# Tuning an antibody against a KaiC-like domain

The target, a KaiC-like domain-containing protein from Halobacteriales: MSGLSAALDGESSVLVLSPSMSSETDEACVGMLTDSPPAEENVLWVTFTRSPDACIQDWLAHANGRPANLRFISVGETVRSVATSAPMQETSTDAVVDTLSNPGDLTGLGIKISEVLQQWHGNGNRTVACFHSLTALLQYSDVQTVYKFLHVLTGRFTTADVTAHFHLDPEAHDSQTINTLKTLFDAVAEFDGNEWNVKTR

The starting binder, an antibody Fv: VH: EVKLDETGGGLVQPGRPMKLSCVASGFDFSKSLMNWVRQSPEKGLEWVAQILIEAFDYETYYSDSVKGRFTISRDDSKSSVYLQMNNLRVEDMGIYYCTGKHRKEDYWGQGTSVTVSS VL: DVVMTQTPLSLPVSLGDQASISCRSSQSVVTREGEILLRWYLQKPGQSPKVLIYKASTRMSGVPDRFSGSGSGTDFTLKISRVEAEDLGVYFCSQNLKYPYTFGGGTKLEIK

The site centers on a target helix carrying Leu117, Gln118 and Trp120, and the loop that follows from His121 to Asn125. On one side, the heavy chain reaches a second helix and the neighboring Asp161. On the other, the light chain meets the strand residues Asn69, Arg71 and Val96.

Every structure and binding outcome here comes from computation, not experiment. Each candidate is compared with the parent, the best design up to that point. Antibody residues are labeled heavy or light and numbered sequentially along each chain; unlabeled residues belong to the target.

1. With heavy K31A and heavy F56V, predicted affinity falls sharply. In the parent, heavy Lys31 in CDR-H1 forms a salt bridge with Asp161, while heavy Phe56 in CDR-H2 rests against Leu117, Gln118 and His121. The mutations remove a charge and a broad aromatic surface, and the candidate cannot be placed reliably on the target. Either loss could be responsible.

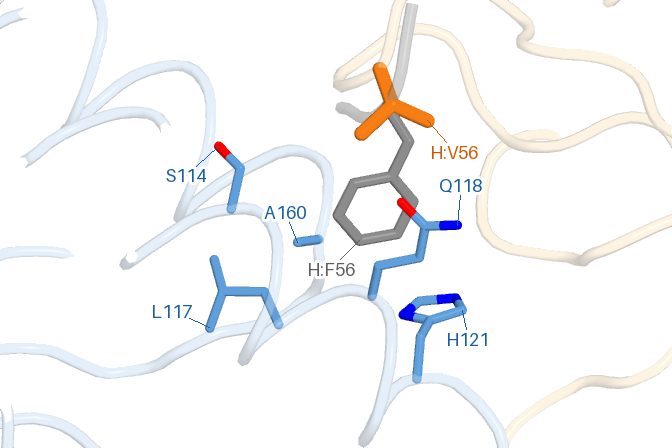
Heavy F56V overlaid on the parent's pose near Leu117, Gln118 and His121, with the old side chain gray, the new one orange and target residues blue. Each close-up shows one of several predicted models, with close polar atoms joined by dashes; the text counts only contacts that most of the models share.

2. The predicted affinity of the light L37Q variant comes out ahead of the parent's. The CDR-L1 leucine has no consistent partner, whereas glutamine grazes Asn123. Nearby, light Arg39 gains a hydrogen bond to the Gly122 backbone, and light Glu35 settles against Asn69. An amide probably suits this polar loop better than a hydrocarbon does. This candidate becomes the parent.

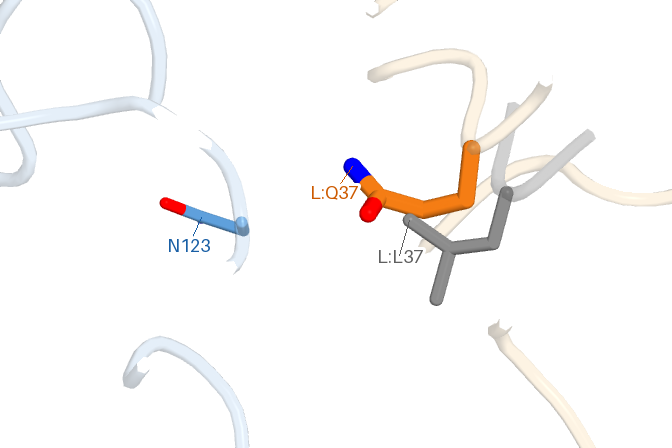
Light L37Q beside Asn123.

3. For heavy S32T with heavy L52P, the computed effect on binding is unfavorable. Heavy position 32 in CDR-H1 stays out of contact either way. In CDR-H2, heavy Leu52 leans on Gln118, and proline gives up that contact while constraining the backbone. Proline is the likelier culprit, though the mutations are not tested separately.

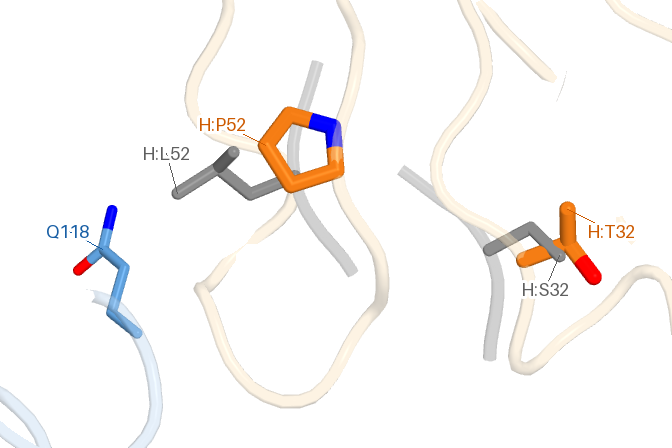
Heavy L52P and heavy S32T, shown with Gln118.

4. Honestly, the light R32E mutant looks like a wash in the prediction. Light Arg32 in CDR-L1 pairs with Asp98 but sits close to the positive Arg71. Glutamate pairs with Arg71 instead and keeps the contact with Val96. Trading one salt bridge for another may explain the tie, and the parent stays.

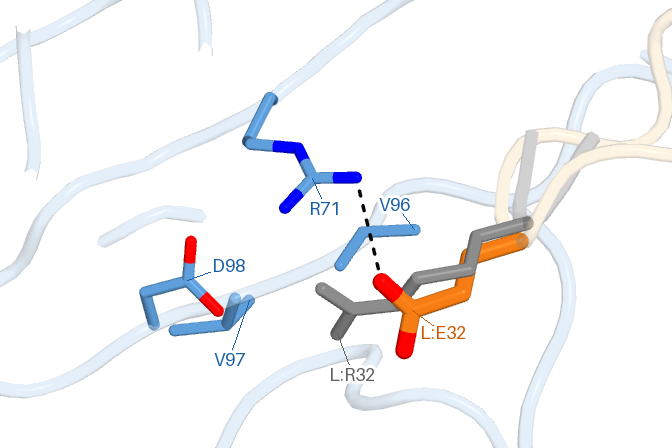
Light R32E among Arg71, Val96 and Asp98.

5. With heavy F56N and light E35Y, modelled affinity drops steeply. Asparagine replaces the ring that covers Leu117, Gln118 and His121. In CDR-L1, a bulky tyrosine displaces a glutamate that hydrogen-bonds to Asn69, Asn123 and Asn125. No dependable pose emerges, so the blame cannot be divided.

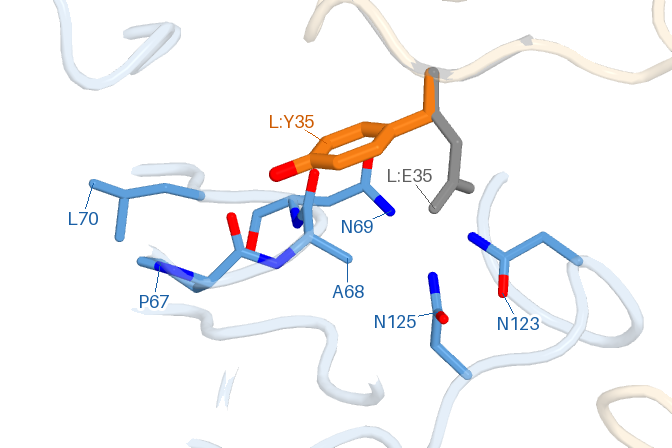
Light E35Y overlaid on the parent's pose near Asn69, Asn123 and Asn125.

6. Heavy D28T with heavy H102R comes out ahead in predicted affinity. Heavy position 28 in CDR-H1 has no regular partner before or after. In CDR-H3, arginine turns the histidine's hydrogen bond with Asp161 into a salt bridge, a plausible source of the gain. Light Gln37 also picks up a hydrogen bond to the Asn123 backbone, while light Glu35 loses its bond to that residue. Both mutations carry forward.

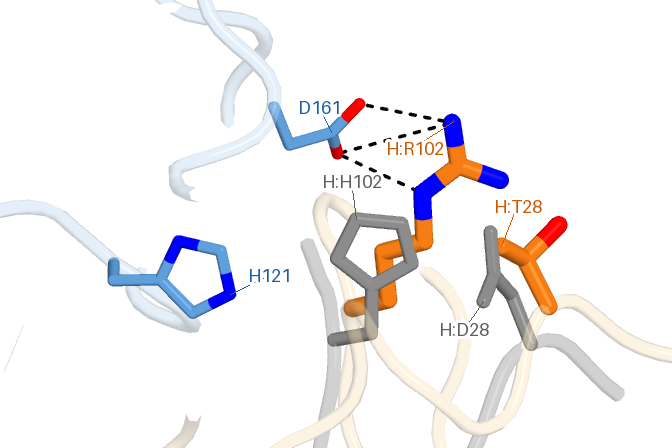
Heavy H102R and heavy D28T, shown with His121 and Asp161.

7. On this new parent, the computed effect of light R32E is unfavorable. The arginine's contacts with Asp98 and Val96 go, and this time glutamate only brushes Arg71 and Gln119, without a salt bridge. Across the interface, heavy Leu52 and heavy Tyr61 both lose hold of Gln118. The same mutation can apparently sit differently as its surroundings change.

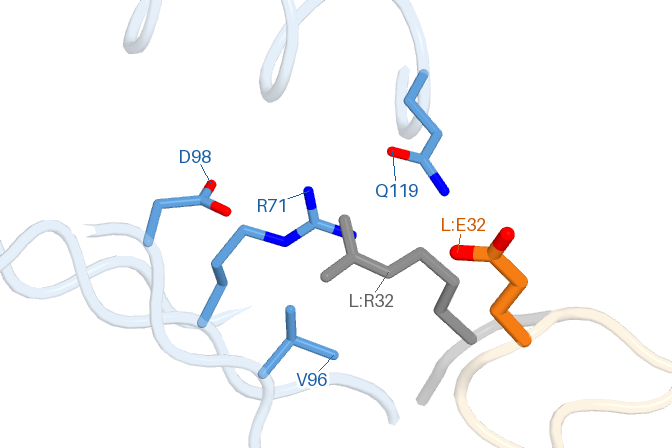
Light R32E with Arg71, Val96, Asp98 and Gln119.

8. The heavy R102Y, light V29A double mutant looks like a step backward in the model. Tyrosine only skims Asp161, where arginine makes a salt bridge, and heavy Arg103 slips off Asn125. Light position 29 in CDR-L1 has no lasting contact in either form. The result fits a preference for positive charge at heavy 102, although the alanine could also matter.

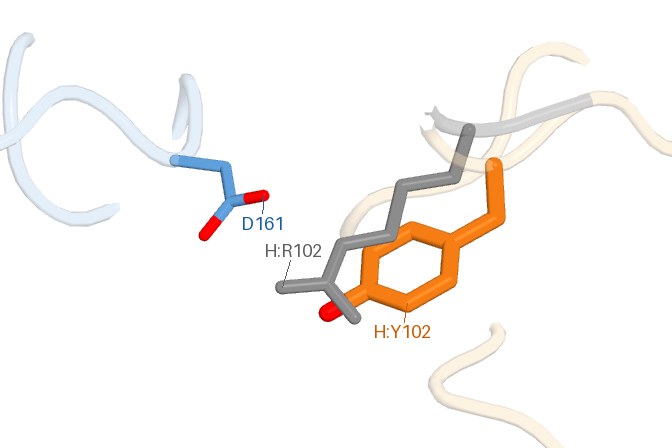
Heavy R102Y beside Asp161.

9. With heavy K31Y and light E33I, expected affinity falls a long way. Heavy Lys31 again gives up the charge that pairs with Asp161. Light Glu33 in CDR-L1 forms a salt bridge with Arg71 and a hydrogen bond with Trp120, and isoleucine's side chain can supply neither. The candidate's position on the target is uncertain, and either mutation might account for that.

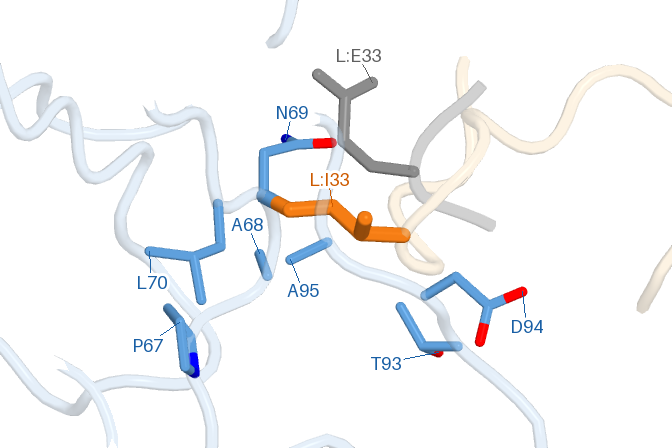
Light E33I near Ala68, Asn69 and Leu70.

10. Heavy R103Y with light L97V comes out ahead of the parent in modelled affinity. Heavy Arg103 in CDR-H3 pairs with Asp161 but also lies near the positive Arg126. Tyrosine keeps the main-chain hydrogen bond with Gly124 and the packing against Asn125 and Arg126, without the like charge. Losing the salt bridge may be affordable because heavy Lys31 and heavy Arg102 already serve Asp161. Heavy Lys31 also gains a hydrogen bond to the Thr158 backbone. Light position 97 in CDR-L3 stays off the target, and both mutations join the parent.

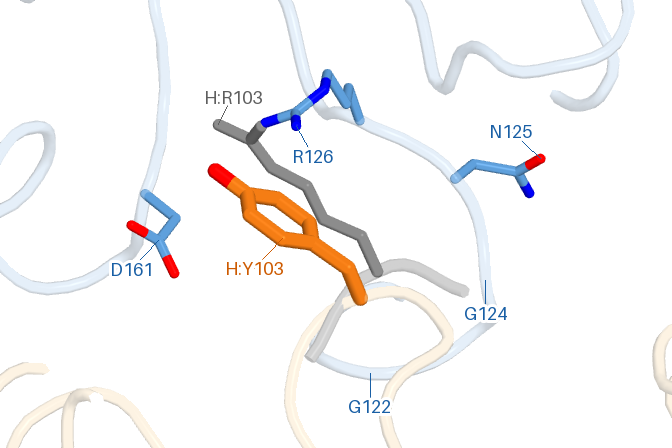
Heavy R103Y with Gly124, Asn125, Arg126 and Asp161.

11. For light R32E with light Y99R, the predicted effect on binding is about nil. Glutamate forms a salt bridge with Arg71 but gives up the arginine's contacts with Val96 and Asp98. In CDR-L3, the new light Arg99 just reaches Gln118, where tyrosine has no regular contact. Gains and losses seem to cancel, and the parent is unchanged.

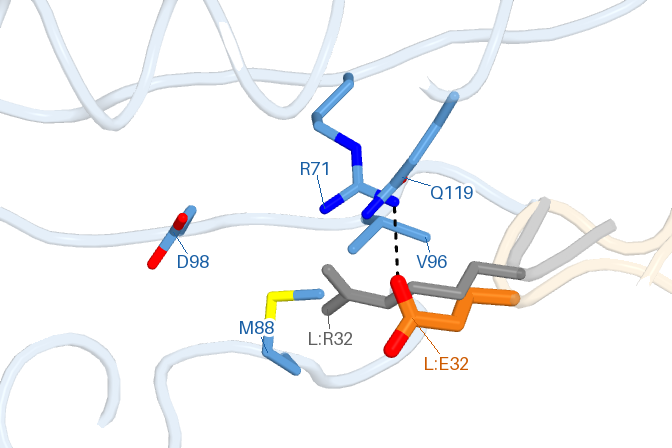
Light R32E near Arg71, Met88, Val96 and Asp98.

12. The light R32D, light A56L mutant looks like an improvement in the prediction. Aspartate pairs with Arg71 and gives up Val96 and Asp98, much as glutamate does in the previous candidate, so the salt bridge alone does not explain the gain. Light position 56 in CDR-L2 stays clear of the target, but its neighbor, light Lys55, now nestles against Gly124 and Asn125. The shorter acid may fit better, or leucine may reposition its loop. Both are kept.

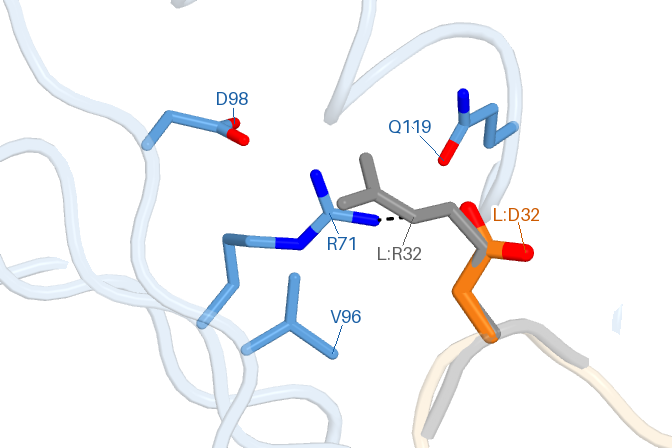
Light R32D with Arg71, Val96, Asp98 and Gln119.

13. With light K55M, predicted affinity falls heavily. The CDR-L2 lysine hydrogen-bonds to Asn125 and the Ala39 backbone while lying against Gly124 and Asn125. Methionine is similar in shape but lacks the amino group, and keeps only the packing with Asn125. Heavy-chain contacts also shift toward Asp161 and away from Thr158, Thr159 and Gly122. The lysine's polar tip probably helps seat the whole antibody.

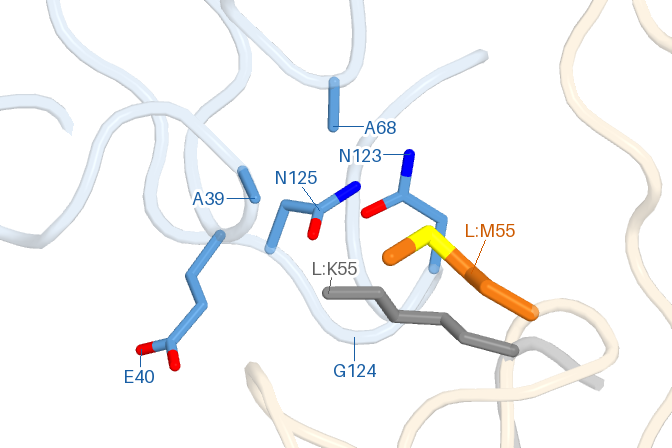
Light K55M near Ala39, Gly124 and Asn125.

14. The heavy Y103P variant comes out far behind the parent in computed affinity. The main-chain hydrogen bond with Gly124 and the packing against Arg126 disappear, leaving only glancing contacts along the loop and with Asp161. Arginine and tyrosine both support that bond. Proline has no backbone NH and restricts the loop's shape, which probably explains why it does not.

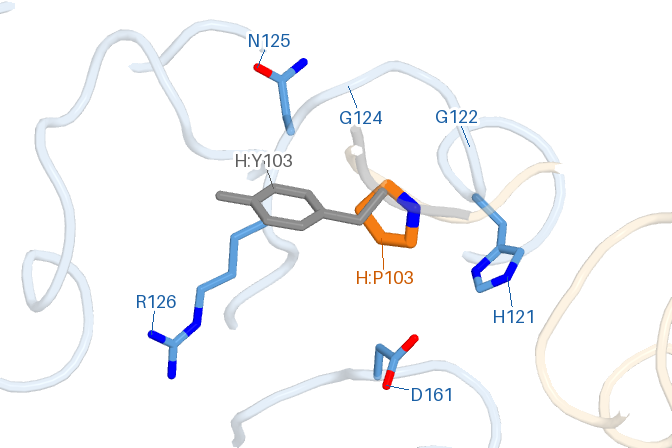
Heavy Y103P with Gly124, Asn125, Arg126 and Asp161.

The best design overall is candidate 12, which carries heavy D28T, H102R and R103Y with light R32D, L37Q, A56L and L97V. It is predicted to bind far better than the starting antibody, with a confidently modelled interface.

Its sequence: VH: EVKLDETGGGLVQPGRPMKLSCVASGFTFSKSLMNWVRQSPEKGLEWVAQILIEAFDYETYYSDSVKGRFTISRDDSKSSVYLQMNNLRVEDMGIYYCTGKRYKEDYWGQGTSVTVSS VL: DVVMTQTPLSLPVSLGDQASISCRSSQSVVTDEGEIQLRWYLQKPGQSPKVLIYKLSTRMSGVPDRFSGSGSGTDFTLKISRVEAEDLGVYFCSQNVKYPYTFGGGTKLEIK

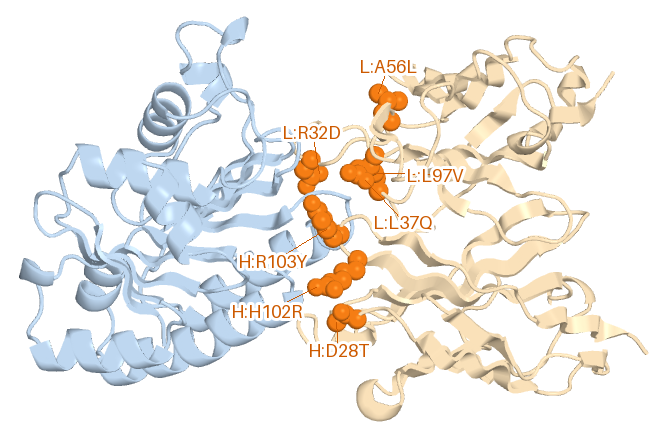
The final complex, with the target pale blue, the binder pale orange and side chains that differ from the start as orange spheres.

So what does this target want? The predictions favor a binder that grips the loop from Gly122 to Asn125 with hydrogen bonds. Single mutations give the clearest evidence: lysine at light 55, glutamine at light 37, and a residue at heavy 103 that preserves the main-chain bond to Gly124, with tyrosine the best tried.

Around that loop, the predictions favor positive side chains at heavy 31 and 102 facing Asp161, glutamate at light 33 facing Arg71 and Trp120, and glutamate at light 35 among the asparagines. Along the helix, they favor an aromatic ring at heavy 56 and leucine at heavy 52. These preferences rest on paired mutations and are less certain. Aspartate at light 32 belongs to the best design, but glutamate there never improves on its parent, so charge reversal alone is not enough.

The predictions argue against proline at heavy 103 and probably heavy 52, against shrinking heavy Phe56, and against replacing the charged anchors at heavy 31, light 33 and light 55 with hydrophobic side chains.